Q: What surface of the target, nucleoside 2-deoxyribosyltransferase from Candidatus Saccharibacteria, does this 92-residue minibinder cover?

Target: MIIKTPVSSNQDLTPDIFLAGGVTYSPNWQKEALEMLAGTDLVVANPRRDEIISAIGETARQQIIWEFENLKSAKVVLFWFPNAETIITFLELGKELARKSNIVVGVDPDYNRRFDIETQVHLELPRAVVYTTLDETVRVAAELCGEEL

Starting binder: SKLEEEIRELIEELEELQEELEELMEELAGYPEDEEVEEFRDMVEDVFEHVERFFKNPRFKRNPARYKKQLEEYIDASEQIIRFGRRAKAAL

Predicted complex (target, then binder):
Amino acid sequence: MIIKTPVSSNQDLTPDIFLAGGVTYSPNWQKEALEMLAGTDLVVANPRRDEIISAIGETARQQIIWEFENLKSAKVVLFWFPNAETIITFLELGKELARKSNIVVGVDPDYNRRFDIETQVHLELPRAVVYTTLDETVRVAAELCGEEL
Amino acid sequence: SKLEEEIRELIEELEELQEELEELMEELAGYPEDEEVEEFRDMVEDVFEHVERFFKNPRFKRNPARYKKQLEEYIDASEQIIRFGRRAKAAL
Repeated sequence: MIIKTPVSSNQDLTPDIFLAGGVTYSPNWQKEALEMLAGTDLVVANPRRDEIISAIGETARQQIIWEFENLKSAKVVLFWFPNAETIITFLELGKELARKSNIVVGVDPDYNRRFDIETQVHLELPRAVVYTTLDETVRVAAELCGEEL
Repeated sequence: SKLEEEIRELIEELEELQEELEELMEELAGYPEDEEVEEFRDMVEDVFEHVERFFKNPRFKRNPARYKKQLEEYIDASEQIIRFGRRAKAAL
């Protein structure tokens, strides 16, 4: 597995999987996903930084650009909605649904807007499953990339 | 229960960290044009807004134990912001 981040040196690599979801004030679900994918040959884009950054300024601008480009180029976009508040993940989900991207969606059952997520996904992708565990969500994303976990 | 006690301790820790952030904000109030102080202020205002909404959430009030990981994340975020603010202060 190769991890691509906003600050890594491997920016020429195209992601197989982009880990879309809360990166601030939320459980570090990206770490759990990476642990599951560790034995694969996949390139995984992880937008989560080790340190919190300000929402304003040049670092924030570079983060937004990085996310925009890697969401667009990824073969599979994995959405996980932890039990935490998030606004940006909703924006990204709406954009990827409209773009007909190859997405996999999972939602923590305790997330207060779970019904919105399940309904929006169903309306745009009637045959898609919205998973309720991170494990299932990651396994399905890996399978779409030709890896069995 | 042991879990209920852990949750209370996390809440108290978060509240103490929020107070420390407020004090550091006051200490840096005299430097409003400093770039790092501006970034610090943005991070503090953001975490204050999120923690306030979190504590007022009826789901949290009803079953705080389900939100242990989120409490831990707010604590970690507050500690990181404090360290940032202290570095910004030292650079003045």

A: Mostly loops. The binder's helices lie across the target's Tyr25 to Pro27, Ile52 to Ile56 and Asn83 to Glu85, reaching Asp110 and Asn112. All structures and binding effects here are computed predictions, not experimental measurements. Each candidate is compared with the baseline, the best design so far.

Q: What does isoleucine in place of the binder's Asp46 do?

A: It is predicted to bind far worse. Asp46, on the second helix, hydrogen-bonds to the target's Tyr25, which isoleucine's side chain cannot do. That loss may be responsible, though the candidate cannot be placed reliably on the target.

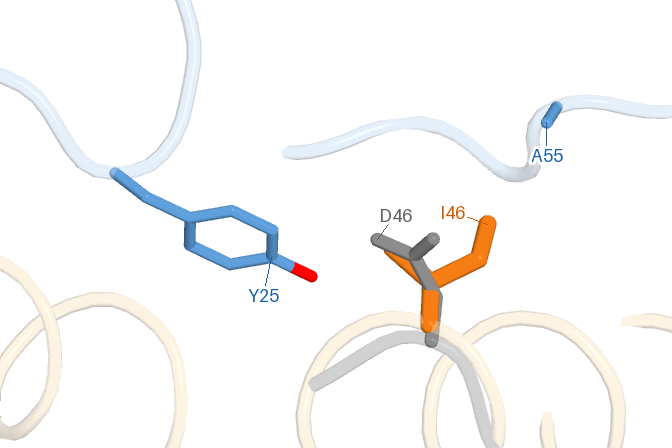
Isoleucine (orange) in place of Asp46 (gray), overlaid on the baseline's pose, with target Tyr25 and Ala55 (blue). Here and below, any dashes link polar atoms that lie close in one sampled model; a bond that most other predictions lack is treated as absent in the text.

Q: And arginine in place of Glu52?

A: Predicted binding is about the same. Neither side chain keeps contact with the target, which probably explains why reversing the charge is tolerated.

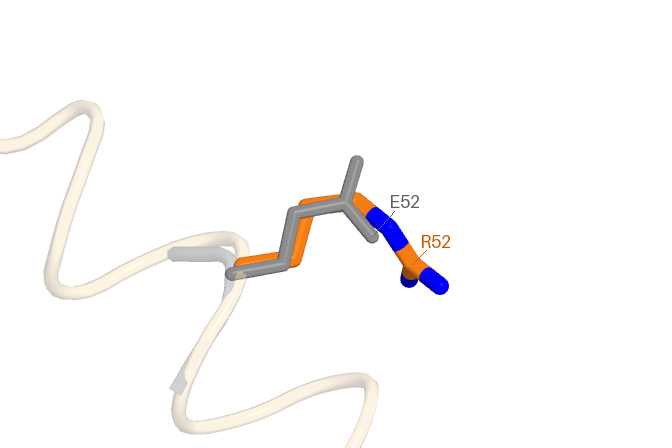
Arginine in place of Glu52, with no target residue close enough to show.

Q: What about isoleucine in place of Asp42?

A: It is predicted to be harmless, without a gain. Aspartate's hydrogen bonds to the target's Ser54 and Ala55 backbone disappear, while contact with Ile56 remains. The binder gains a backbone hydrogen bond from Glu39 to target Ser54 but loses one from Val47 to target Tyr25, so the changes may cancel.

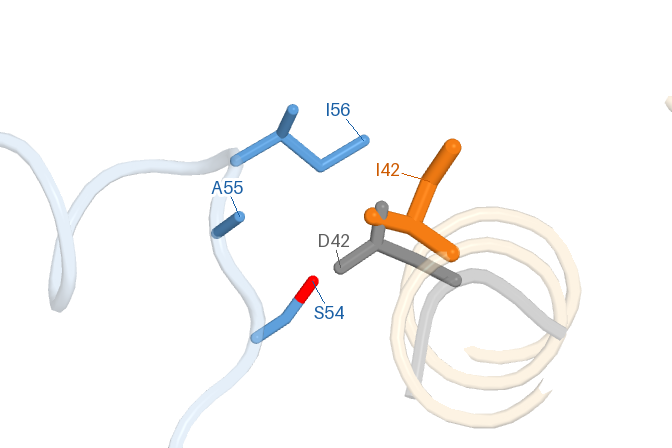
Isoleucine in place of Asp42, with target Ser54, Ala55 and Ile56.

Q: And valine in place of Asp42?

A: This is expected to enhance affinity, and it becomes the baseline. Like isoleucine, valine gives up aspartate's hydrogen bonds and rests against the target's nonpolar Ile56, while the Glu39 backbone bond appears. Binder Ala77 loses contact with target Ile52, but Val47 keeps its bond to Tyr25. The smaller side chain may fit without disturbing that bond.

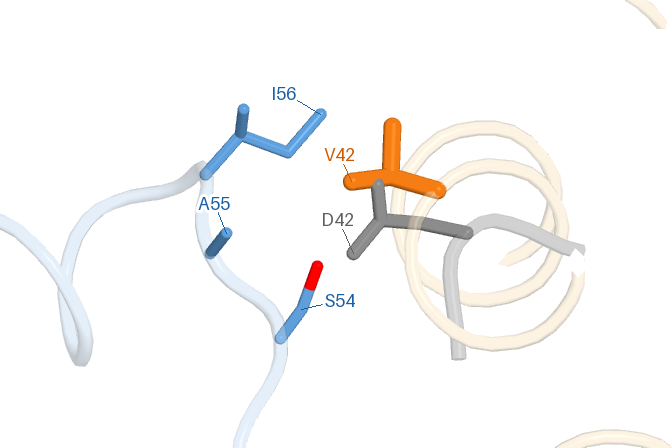
Valine in place of Asp42, with target Ser54, Ala55 and Ile56.

Q: How does lysine in place of Arg66 fare?

A: Expected affinity hardly moves. Either positive side chain reaches from the fourth helix to form a salt bridge with the target's Asp110.

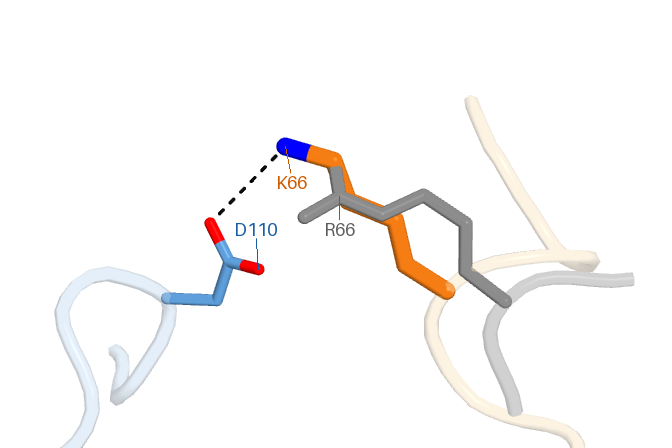
Lysine in place of Arg66, beside target Asp110.

Q: What about isoleucine in place of Gln80?

A: It is predicted to diminish binding sharply. Gln80, on the fourth helix, hydrogen-bonds to the backbone of the target's Ile52. Isoleucine touches that residue and neighboring Glu51, but nonpolar contact apparently cannot replace the amide's bond.

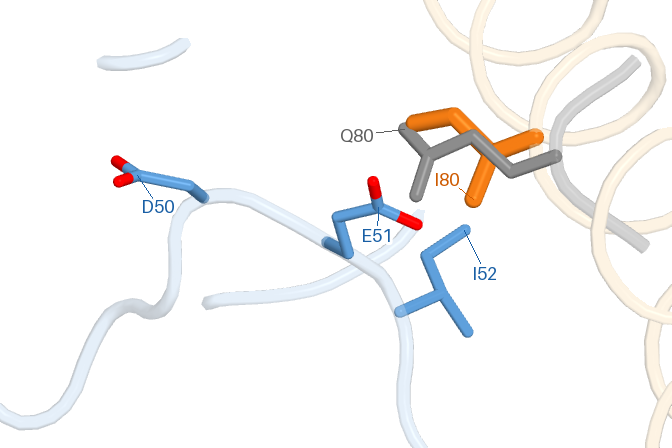
Isoleucine in place of Gln80, with target Asp50, Glu51 and Ile52.

Q: And lysine in place of Ile81?

A: This candidate is predicted to bind far worse. Ile81 has no lasting target contact, and the candidate's placement is uncertain, so contacts offer no explanation. A charge here might disrupt the binder's own helix packing.

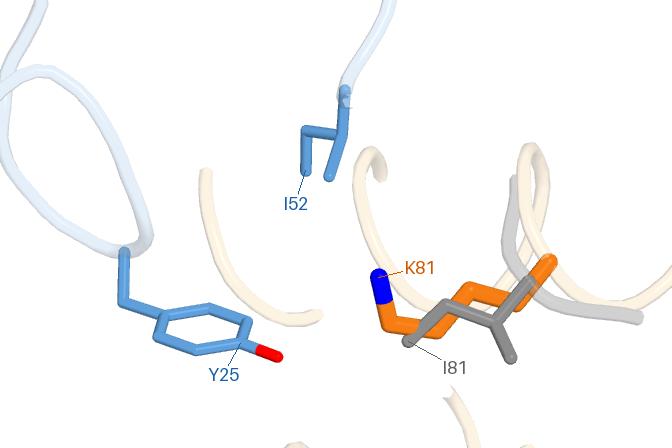
Lysine in place of Ile81, with target Tyr25 and Ile52.

Q: What does phenylalanine in place of Glu39 do?

A: It is predicted to be neutral. The backbone bond to the target's Ser54 needs no particular side chain and survives, as do contacts with Ser54 and Ile56. Reaching target Gly57 adds no evident benefit.

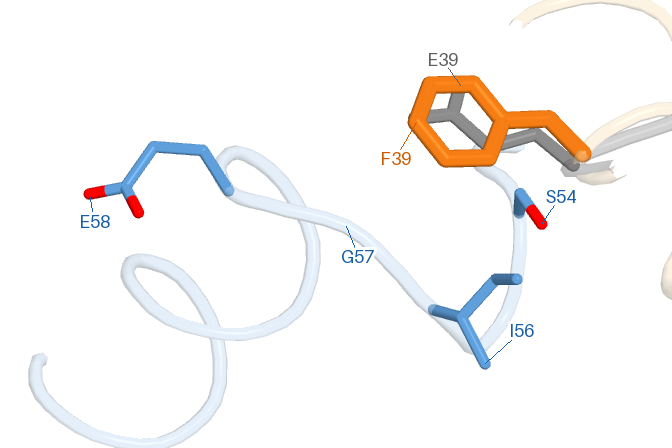
Phenylalanine in place of Glu39, with target Ser54, Ile56, Gly57 and Glu58.

Q: How about leucine in place of Asp46?

A: It is expected to reduce affinity greatly. No dependable bound arrangement emerges. Leucine branches like aspartate but has no oxygen on its side chain to bond with the target's Tyr25, suggesting that shape alone is insufficient.

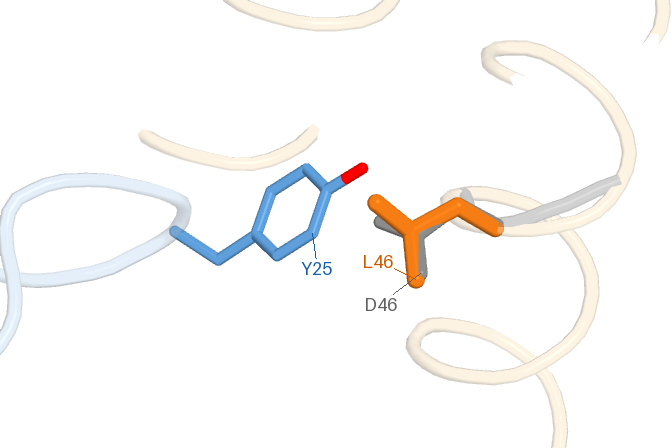
Leucine in place of Asp46, overlaid on the baseline's pose beside target Tyr25.

Q: And arginine in place of Asp46?

A: That is predicted to be very harmful. Arginine only grazes the target's Tyr25 and Ala55. Tyr25 loses its hydrogen bonds to binder positions 46 and 47 and its contact with Glu73. New bonds from binder Arg59 and Tyr67 to target Tyr111 and Asn83, respectively, do not compensate. All three replacements suggest that position 46 needs a short hydrogen-bond acceptor.

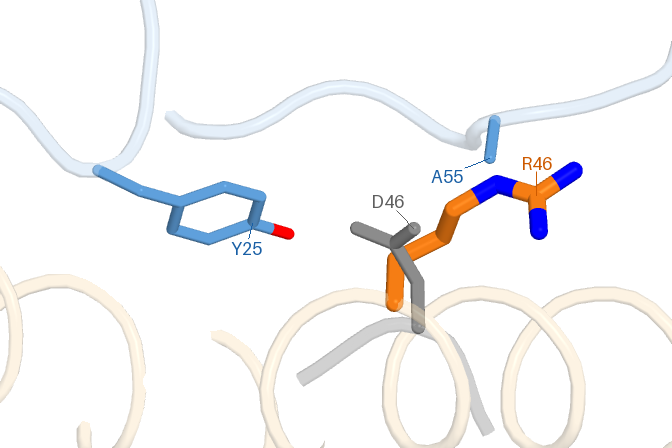
Arginine in place of Asp46, with target Tyr25 and Ala55.

Q: What happens with tryptophan in place of His50?

A: The candidate is predicted to bind worse. Histidine lies against the target's Tyr25, and tryptophan also reaches Glu85 and Thr86. However, binder Asp46 and Val47 both lose their hydrogen bonds to Tyr25, perhaps because the larger ring crowds it.

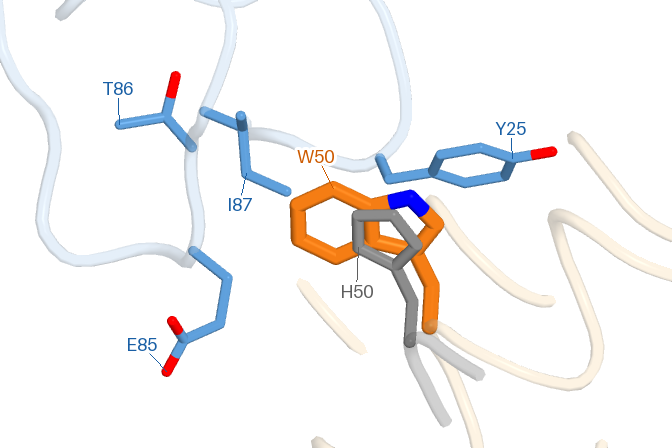
Tryptophan in place of His50, with target Tyr25, Glu85, Thr86 and Ile87.

Q: And histidine in place of Glu73?

A: Predicted binding stays level. Both residues lie along the target's Tyr25, Ser26 and Pro27, so this fourth-helix position seems not to need a negative charge.

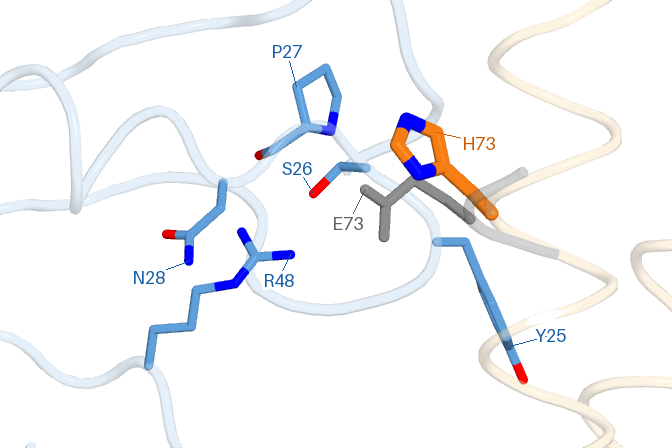
Histidine in place of Glu73, with target Tyr25 to Asn28 and Arg48.

Q: What about tryptophan in place of Phe60?

A: It is predicted to boost binding and joins Val42 in the baseline. Phenylalanine, on the third helix, has no persistent target contact, whereas the larger tryptophan reaches the target's Asn83. Binder Arg66 also gains a salt bridge with target Asp108 and packing against Asp110, and binder Glu39 meets target Gly57. The benefit may therefore be partly indirect.

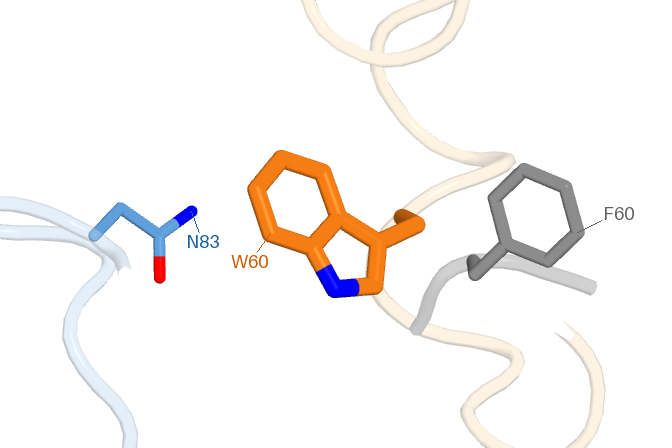
Tryptophan in place of Phe60, beside target Asn83.

Q: How does glutamate in place of Lys69 fare?

A: It is expected to leave affinity much the same. Both side chains lean on the target's Pro27, an uncharged partner with little reason to prefer either charge.

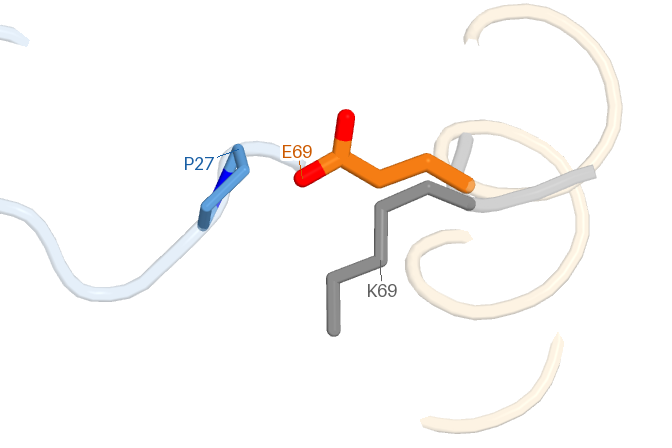
Glutamate in place of Lys69, beside target Pro27.

Q: And leucine in place of Glu73?

A: This edit is predicted to be helpful and is carried forward. In the current baseline, glutamate touches the target's Tyr25 and Ser26. Leucine also covers Pro27, and its hydrocarbon plausibly suits the tyrosine and proline rings better than polar glutamate or histidine. The gain comes even though Trp60 leaves target Asn83 and Arg66 loses its newly added contacts.

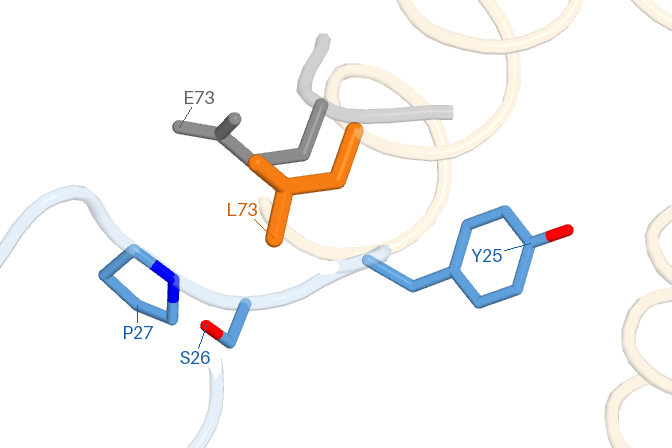
Leucine in place of Glu73, with target Tyr25, Ser26 and Pro27.

Q: What does methionine in place of Arg87 do?

A: It is predicted to be harmless but no better, so arginine stays. Its salt bridge with the target's Glu51 appears dispensable, since methionine makes no regular contact to replace it.

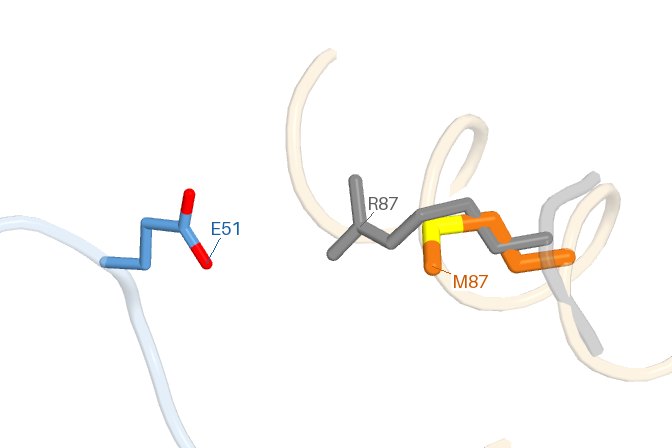
Methionine in place of Arg87, with target Glu51.

Q: Which design is best overall?

A: The one with valine in place of Asp42, tryptophan in place of Phe60 and leucine in place of Glu73. It is predicted to bind far better than the start, with a confidently modelled interface.

Its sequence: SKLEEEIRELIEELEELQEELEELMEELAGYPEDEEVEEFRVMVEDVFEHVERFFKNPRWKRNPARYKKQLELYIDASEQIIRFGRRAKAAL

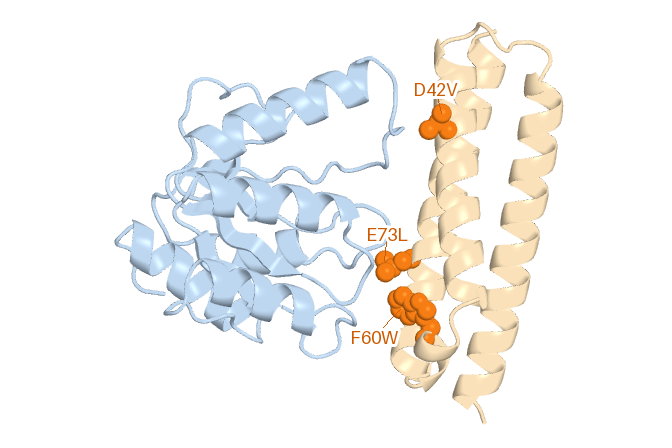
The final complex, with the target pale blue, the binder pale orange, and Val42, Trp60 and Leu73 as orange spheres.

Q: What does this target want from a binder?

A: The predictions favor surrounding the target's Tyr25 with a short acceptor at binder position 46, a backbone hydrogen bond from Val47, a modest ring at 50 and nonpolar leucine at 73. Along the target's Ile52 to Ile56 loop, they favor hydrogen-bonding glutamine at binder position 80 and compact valine at 42. Tryptophan is preferred at 60, though its direct contact does not persist.

Binder positions 39, 52, 66, 69 and 87 tolerate the replacements tried. The predictions argue against nonpolar or long positive side chains at 46, trading glutamine's bond for packing at 80, lysine at 81, and bulk at 50 that costs Tyr25 its hydrogen bonds.